Client: The target is a bacterial enoyl-(acyl carrier protein) reductase.

Target sequence: MDAVTAELGTPAILINNAAHSTRDGYLNLAAKTLDDHYAVNMRATFLLSVEFARRFRKSKNTNGRIINLTSGQGLGPMPGELAYAATKGAISAFTLSISAELAPLGITVNAVNPGPTDTGWMNEEIRQELLPKFPLGRIGIPDDAARLVAFLVSEEAQWITGQILNSEGGFLRS

Starting minibinder: LSEKFTIPVMVFDKNGKPYLILLEVDEDGELKVLAAEDIETDESVEVDLSNFTFIVVDDKGHVYEFVEEDGKAKVKRIY

Consultant: All the structures and binding effects discussed here are predicted by computation rather than measured.

Client: What does p.Thr53Asn do in one of the binder's loops?

Consultant: It is expected to enhance affinity. Thr53 has no consistent contact, whereas Asn53 brushes target Asn17 and Ala19, perhaps because its amide reaches farther. This mutant becomes the current lead.

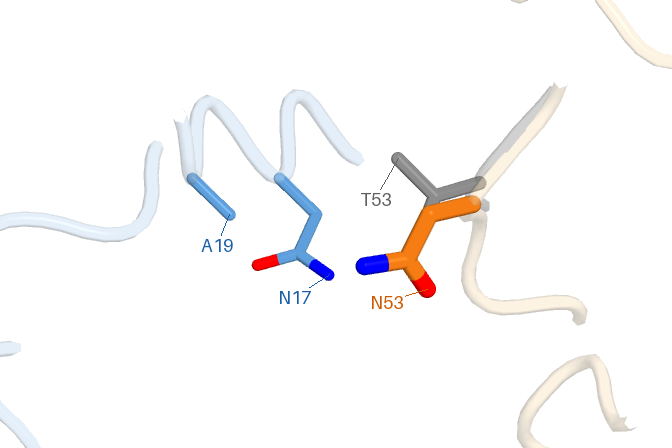
The p.Thr53Asn site, with the old side chain gray, the new one orange, and target Asn17 and Ala19 blue. Here and below, any dashes link polar atoms that lie close in one sampled model; a bond that most other predictions lack is treated as absent in the text.

Client: What about p.Pro8Phe with p.Met10Val, both in strand 1?

Consultant: The pair badly underperforms in silico. In the current lead, Pro8 rests against target Gly9 and Pro11, and Met10 against target Pro11, Leu48, Glu51 and Phe52. The mutant cannot be placed reliably, so its contacts are unknown.

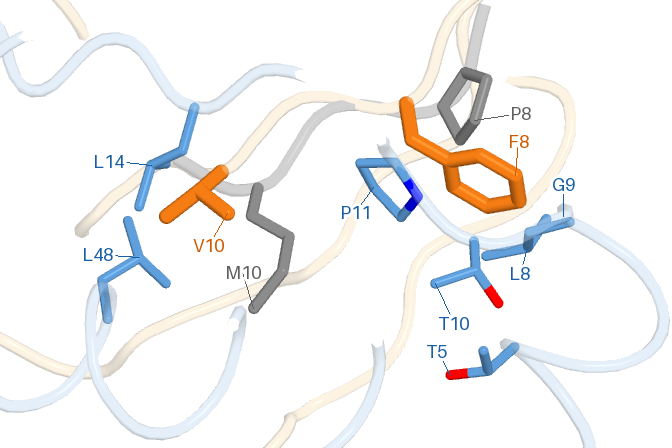
Mutations p.Pro8Phe and p.Met10Val overlaid on the earlier pose, near target Gly9, Pro11 and Leu48.

Client: And p.Glu37Gly, in strand 3?

Consultant: That is expected to reduce affinity. Glu37 forms a salt bridge with target Arg55 and touches Val4, while glycine only grazes target Val4 and Leu8. Binder Asp42 also loses its bridge to Arg55, meeting target Met1 instead. These losses probably outweigh relieving the repulsion between Glu37 and target Asp2.

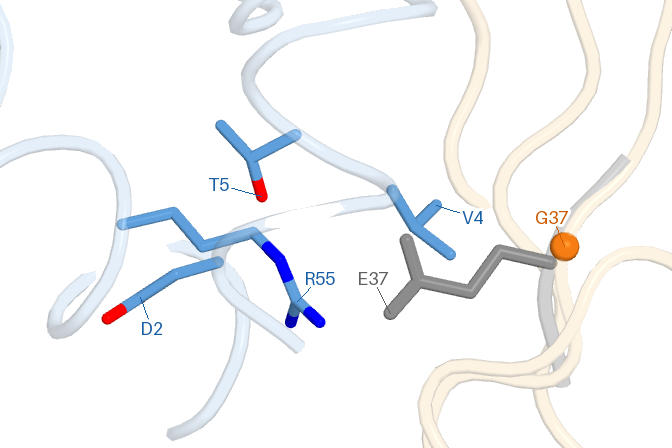
The p.Glu37Gly site with target Asp2, Val4 and Arg55.

Client: How does p.Pro8Ile fare alongside p.Ile78Leu, in strand 7?

Consultant: It is expected to reduce affinity sharply. The current lead sets Pro8 against the target's Gly9 and Pro11 loop and Ile78 against its helical Ala146. No dependable binding arrangement emerges for the mutant, and the mutations' effects cannot be separated.

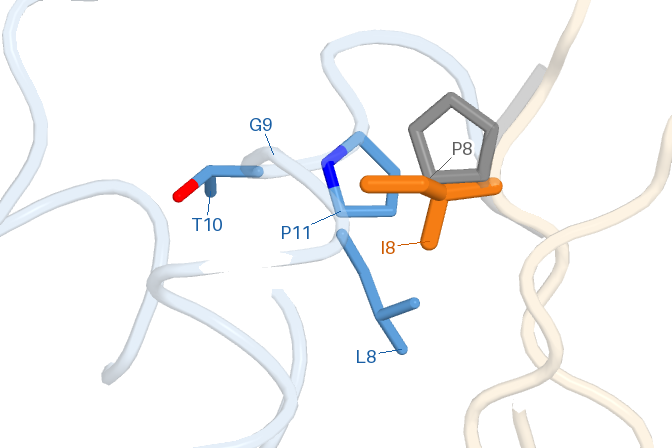
Mutation p.Pro8Ile overlaid on the earlier pose, beside target Gly9 and Pro11.

Client: What about p.Pro8Asn alone?

Consultant: It underperforms by a wide margin in silico, again without a trustworthy placement. Replacing Pro8 is therefore damaging by itself. Its compact, nonpolar ring may suit target Gly9 and Pro11 better than a polar amide does.

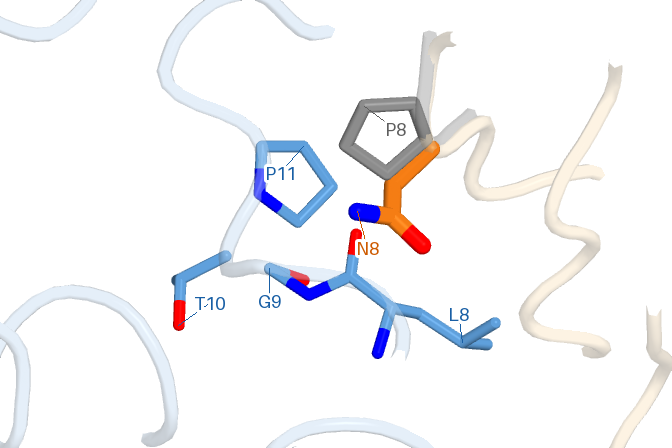
Mutation p.Pro8Asn overlaid on the earlier pose, beside target Leu8 through Pro11.

Client: What happens with p.Val63Phe, in strand 6?

Consultant: A large reduction in affinity is expected. Val63 sits against target Ala146 and Ala150. Phenylalanine keeps Ala150 and reaches target Ile15, Val149 and Val153, but binder Ile55 loses target Asn17, and binder Tyr79 loses Ala146. The bulky ring may prop its neighbours away from the surface.

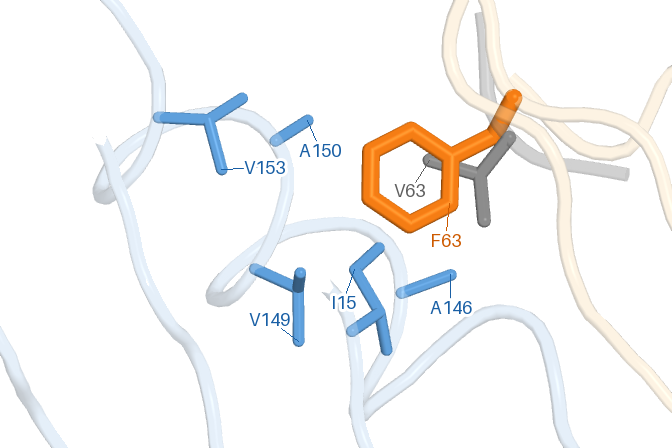
The p.Val63Phe site with target Ile15, Ala146, Val149, Ala150 and Val153.

Client: And p.Pro8Ala?

Consultant: It underperforms the current lead in silico, though less severely than asparagine. Ala8 contacts target Leu8 instead of Gly9 and Pro11. Binder Leu20 and Ala35 lose Leu8, while binder Leu22 gains target Val4. Proline's rigid shape plausibly keeps this whole patch aligned.

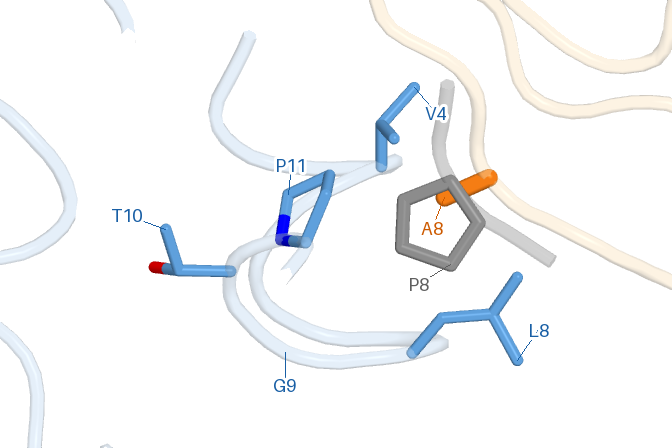
The p.Pro8Ala site with target Val4, Leu8, Gly9 and Pro11.

Client: How about p.Pro8Gly together with p.Met10Leu?

Consultant: This mutant is expected to reduce affinity greatly. Gly8 only skims target Leu8 and Pro11. Leu10 retains target Phe52 and adds Leu14, but gives up Pro11, Leu48 and Glu51, and binder Leu20 also loses Pro11. A looser backbone or leucine's branched shape could be responsible.

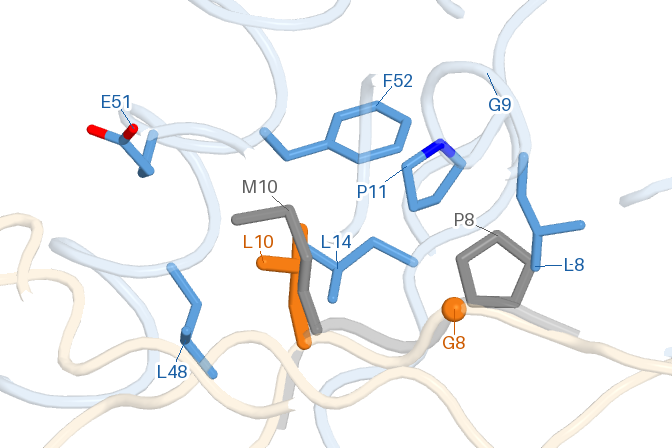
Mutations p.Pro8Gly and p.Met10Leu with target Pro11, Leu14, Leu48 and Phe52.

Client: What does p.Leu20Asn do in strand 2?

Consultant: In silico, it underperforms. Leu20 lies against target Leu8 and Pro11, while asparagine keeps only Leu8. A polar side chain is probably a poorer cover for this nonpolar stretch of loop.

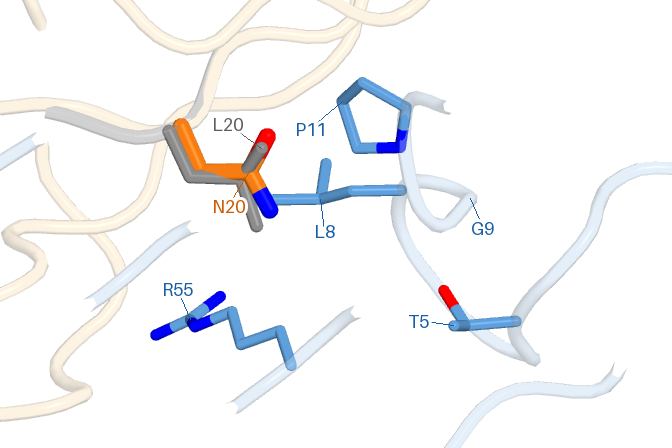
The p.Leu20Asn site with target Leu8 and Pro11.

Client: And p.Leu20Asp?

Consultant: It too is expected to reduce affinity. Asp20 trades leucine's nonpolar contacts for a salt bridge to target Arg55, while binder Asp42 loses its own bridge and binder Ala35 loses target Leu8. The new charge pair seems merely to replace an existing one, at the cost of packing.

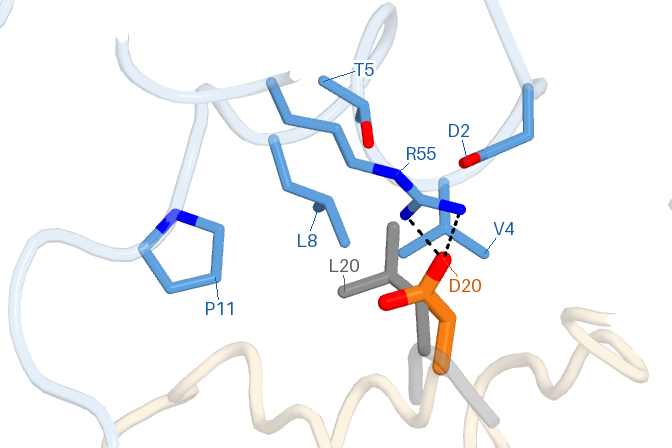
The p.Leu20Asp site with target Leu8, Pro11 and Arg55.

Client: What about p.Val11Thr in strand 1 with p.Gly61Tyr in strand 6?

Consultant: The pair outperforms the current lead in silico, and both mutations are carried forward. Binder position 11 stays in faint contact with target Leu48. Gly61 hardly reaches target Ala150, whereas Tyr61 lies against target Val153 and Ser154. The added aromatic surface is a plausible explanation, but neither mutation is assessed alone.

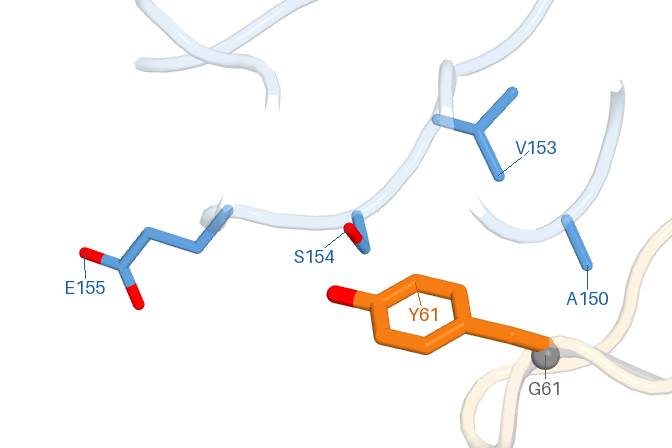
The p.Gly61Tyr site with target Ala150, Val153 and Ser154.

Client: How do p.Leu34Ile in strand 3 and p.Ile39Tyr in a loop fare together?

Consultant: They are expected to reduce affinity substantially. Binder position 34 has no stable contact either way, and Tyr39 meets target Glu51 as isoleucine does. Binder Leu20 loses target Pro11, while binder Thr6 and Leu22 gain target Leu8 and Val4, respectively. These shifts do not readily explain so large a drop.

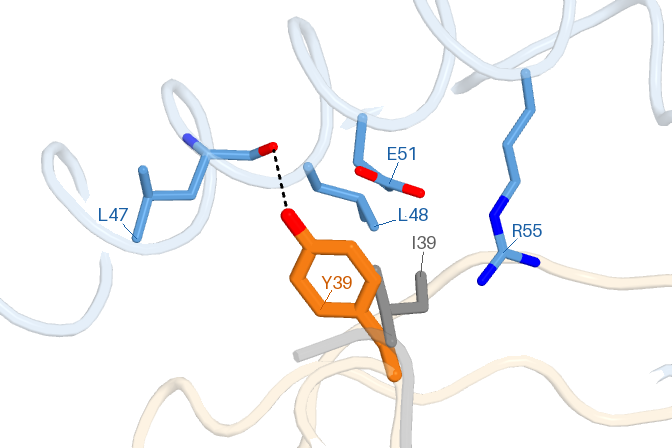
The p.Ile39Tyr site with target Leu47, Leu48, Glu51 and Arg55.

Client: And p.Phe12Ala, in strand 1?

Consultant: It is expected to enhance affinity, and this mutant becomes the current lead. Phe12 presses against target Ala18, Ala44 and Leu48, whereas alanine only brushes the latter two. Binder Asn53 gains a backbone hydrogen bond to target Asn17, although binder Asp42 now sits near the like-charged target Glu51. Removing the ring may let the backbones settle closer together.

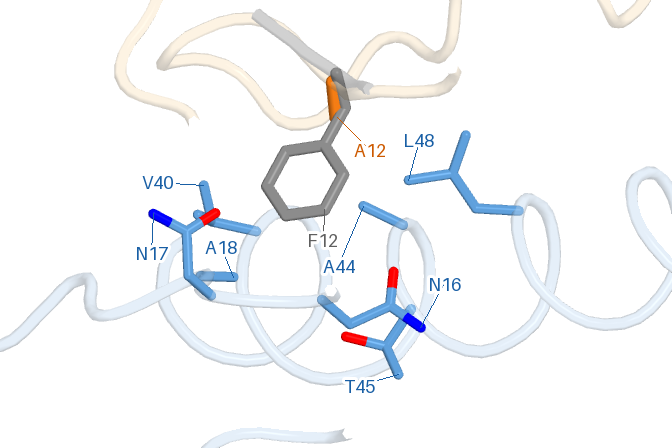
The p.Phe12Ala site with target Asn17, Ala18, Ala44 and Leu48.

Client: What about p.Ile55Phe in strand 5 with p.Tyr79Ser in strand 7?

Consultant: Predicted affinity is essentially unchanged, so the current lead stays. Phe55 keeps isoleucine's contacts with target Ile15 and Asn17, while Ser79 retains target Ala146 but loses Arg147 and Ala150. Binder Val57 loses Ile15, and binder Val63 and Ile78 gain target Val149 and Asp143, respectively. Gains and losses may cancel.

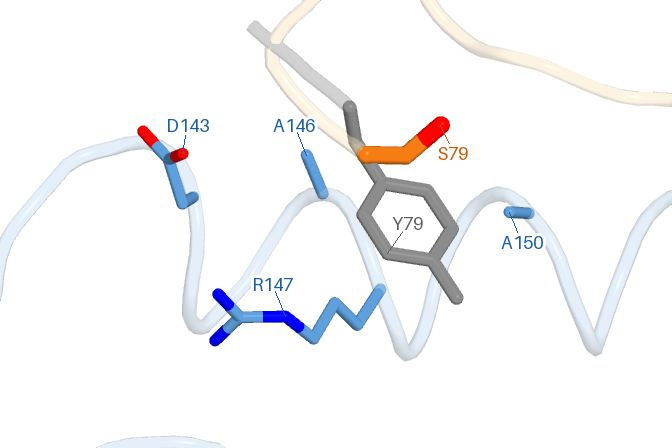
The p.Tyr79Ser site with target Asp143, Ala146, Arg147 and Ala150.

Client: What do the loop mutations p.Lys14Gly and p.Phe54Gly do together?

Consultant: They underperform in silico. Before and after, binder position 14 just grazes target Val40, as position 54 does target Asn17. However, the backbone hydrogen bond from binder Asn53 to Asn17 disappears, possibly because glycine makes the loops more flexible.

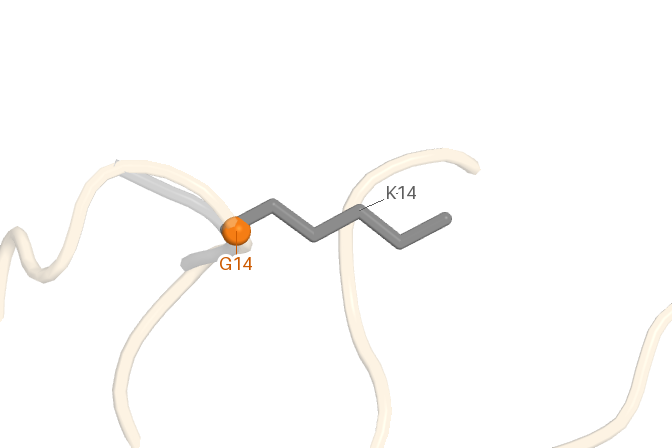
The p.Lys14Gly site, with no target residue close enough to be drawn.

Client: And p.Pro18Leu in strand 2 with p.Asn53His?

Consultant: That combination is expected to reduce affinity. Leu18 keeps proline's contact with target Leu48 and adds Ala44 and Leu47. His53 preserves the backbone hydrogen bond, and binder Asp42 is no longer close to target Glu51. These contacts look favorable and leave the outcome unexplained.

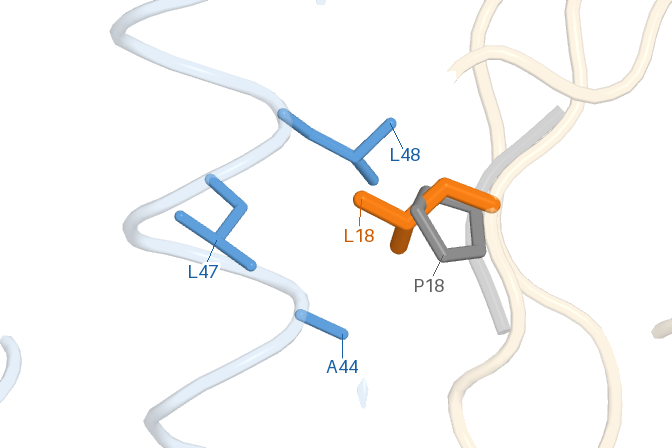
The p.Pro18Leu site with target Ala44, Leu47 and Leu48.

Client: Which design ranks highest overall?

Consultant: The one carrying p.Val11Thr, p.Phe12Ala, p.Thr53Asn and p.Gly61Tyr. It far outperforms the starting design in silico, and its interface is predicted with confidence.

Final sequence: LSEKFTIPVMTADKNGKPYLILLEVDEDGELKVLAAEDIETDESVEVDLSNFNFIVVDDKYHVYEFVEEDGKAKVKRIY

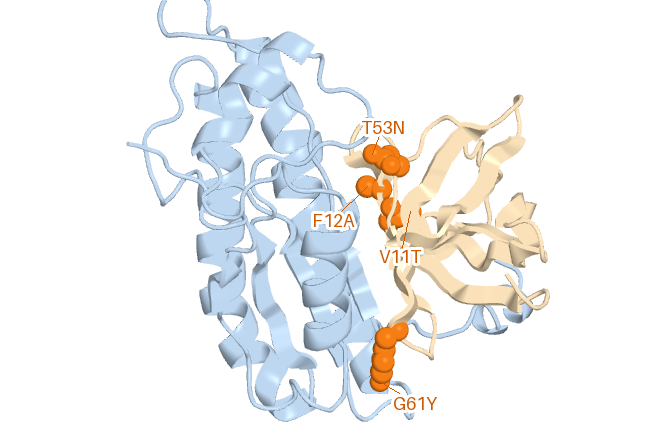
The whole final complex, with the target pale blue, the binder pale orange, and side chains that differ from the start as orange spheres.

Client: So what does this target want from a binder?

Consultant: The predictions favor nonpolar cover for the target loop from Leu8 to Pro11, supplied by binder Pro8, Met10 and Leu20, with help from Leu22 and Ala35. Met10 also reaches the target helix at Leu48 and Phe52, and the binder's acidic Glu37 and Asp42 pair with target Arg55.

They also favor hydrophobic side chains at binder positions 55 and 57 against the target strand around Ile15, and a small residue at 12 together with a backbone hydrogen bond from 53 to target Asn17. Along the target helix bearing Ala146 and Ala150, the preferred binder has a compact Val63, accompanied by Tyr61, Ile78 and Tyr79.

The predictions argue against replacing Pro8, putting polar residues at 20, removing the acidic side chain at 37 or adding bulk at 63. Paired glycines at 14 and 54 also fare poorly. Extra contacts alone are no guarantee, so judge each side chain by what happens to its neighbours' contacts too.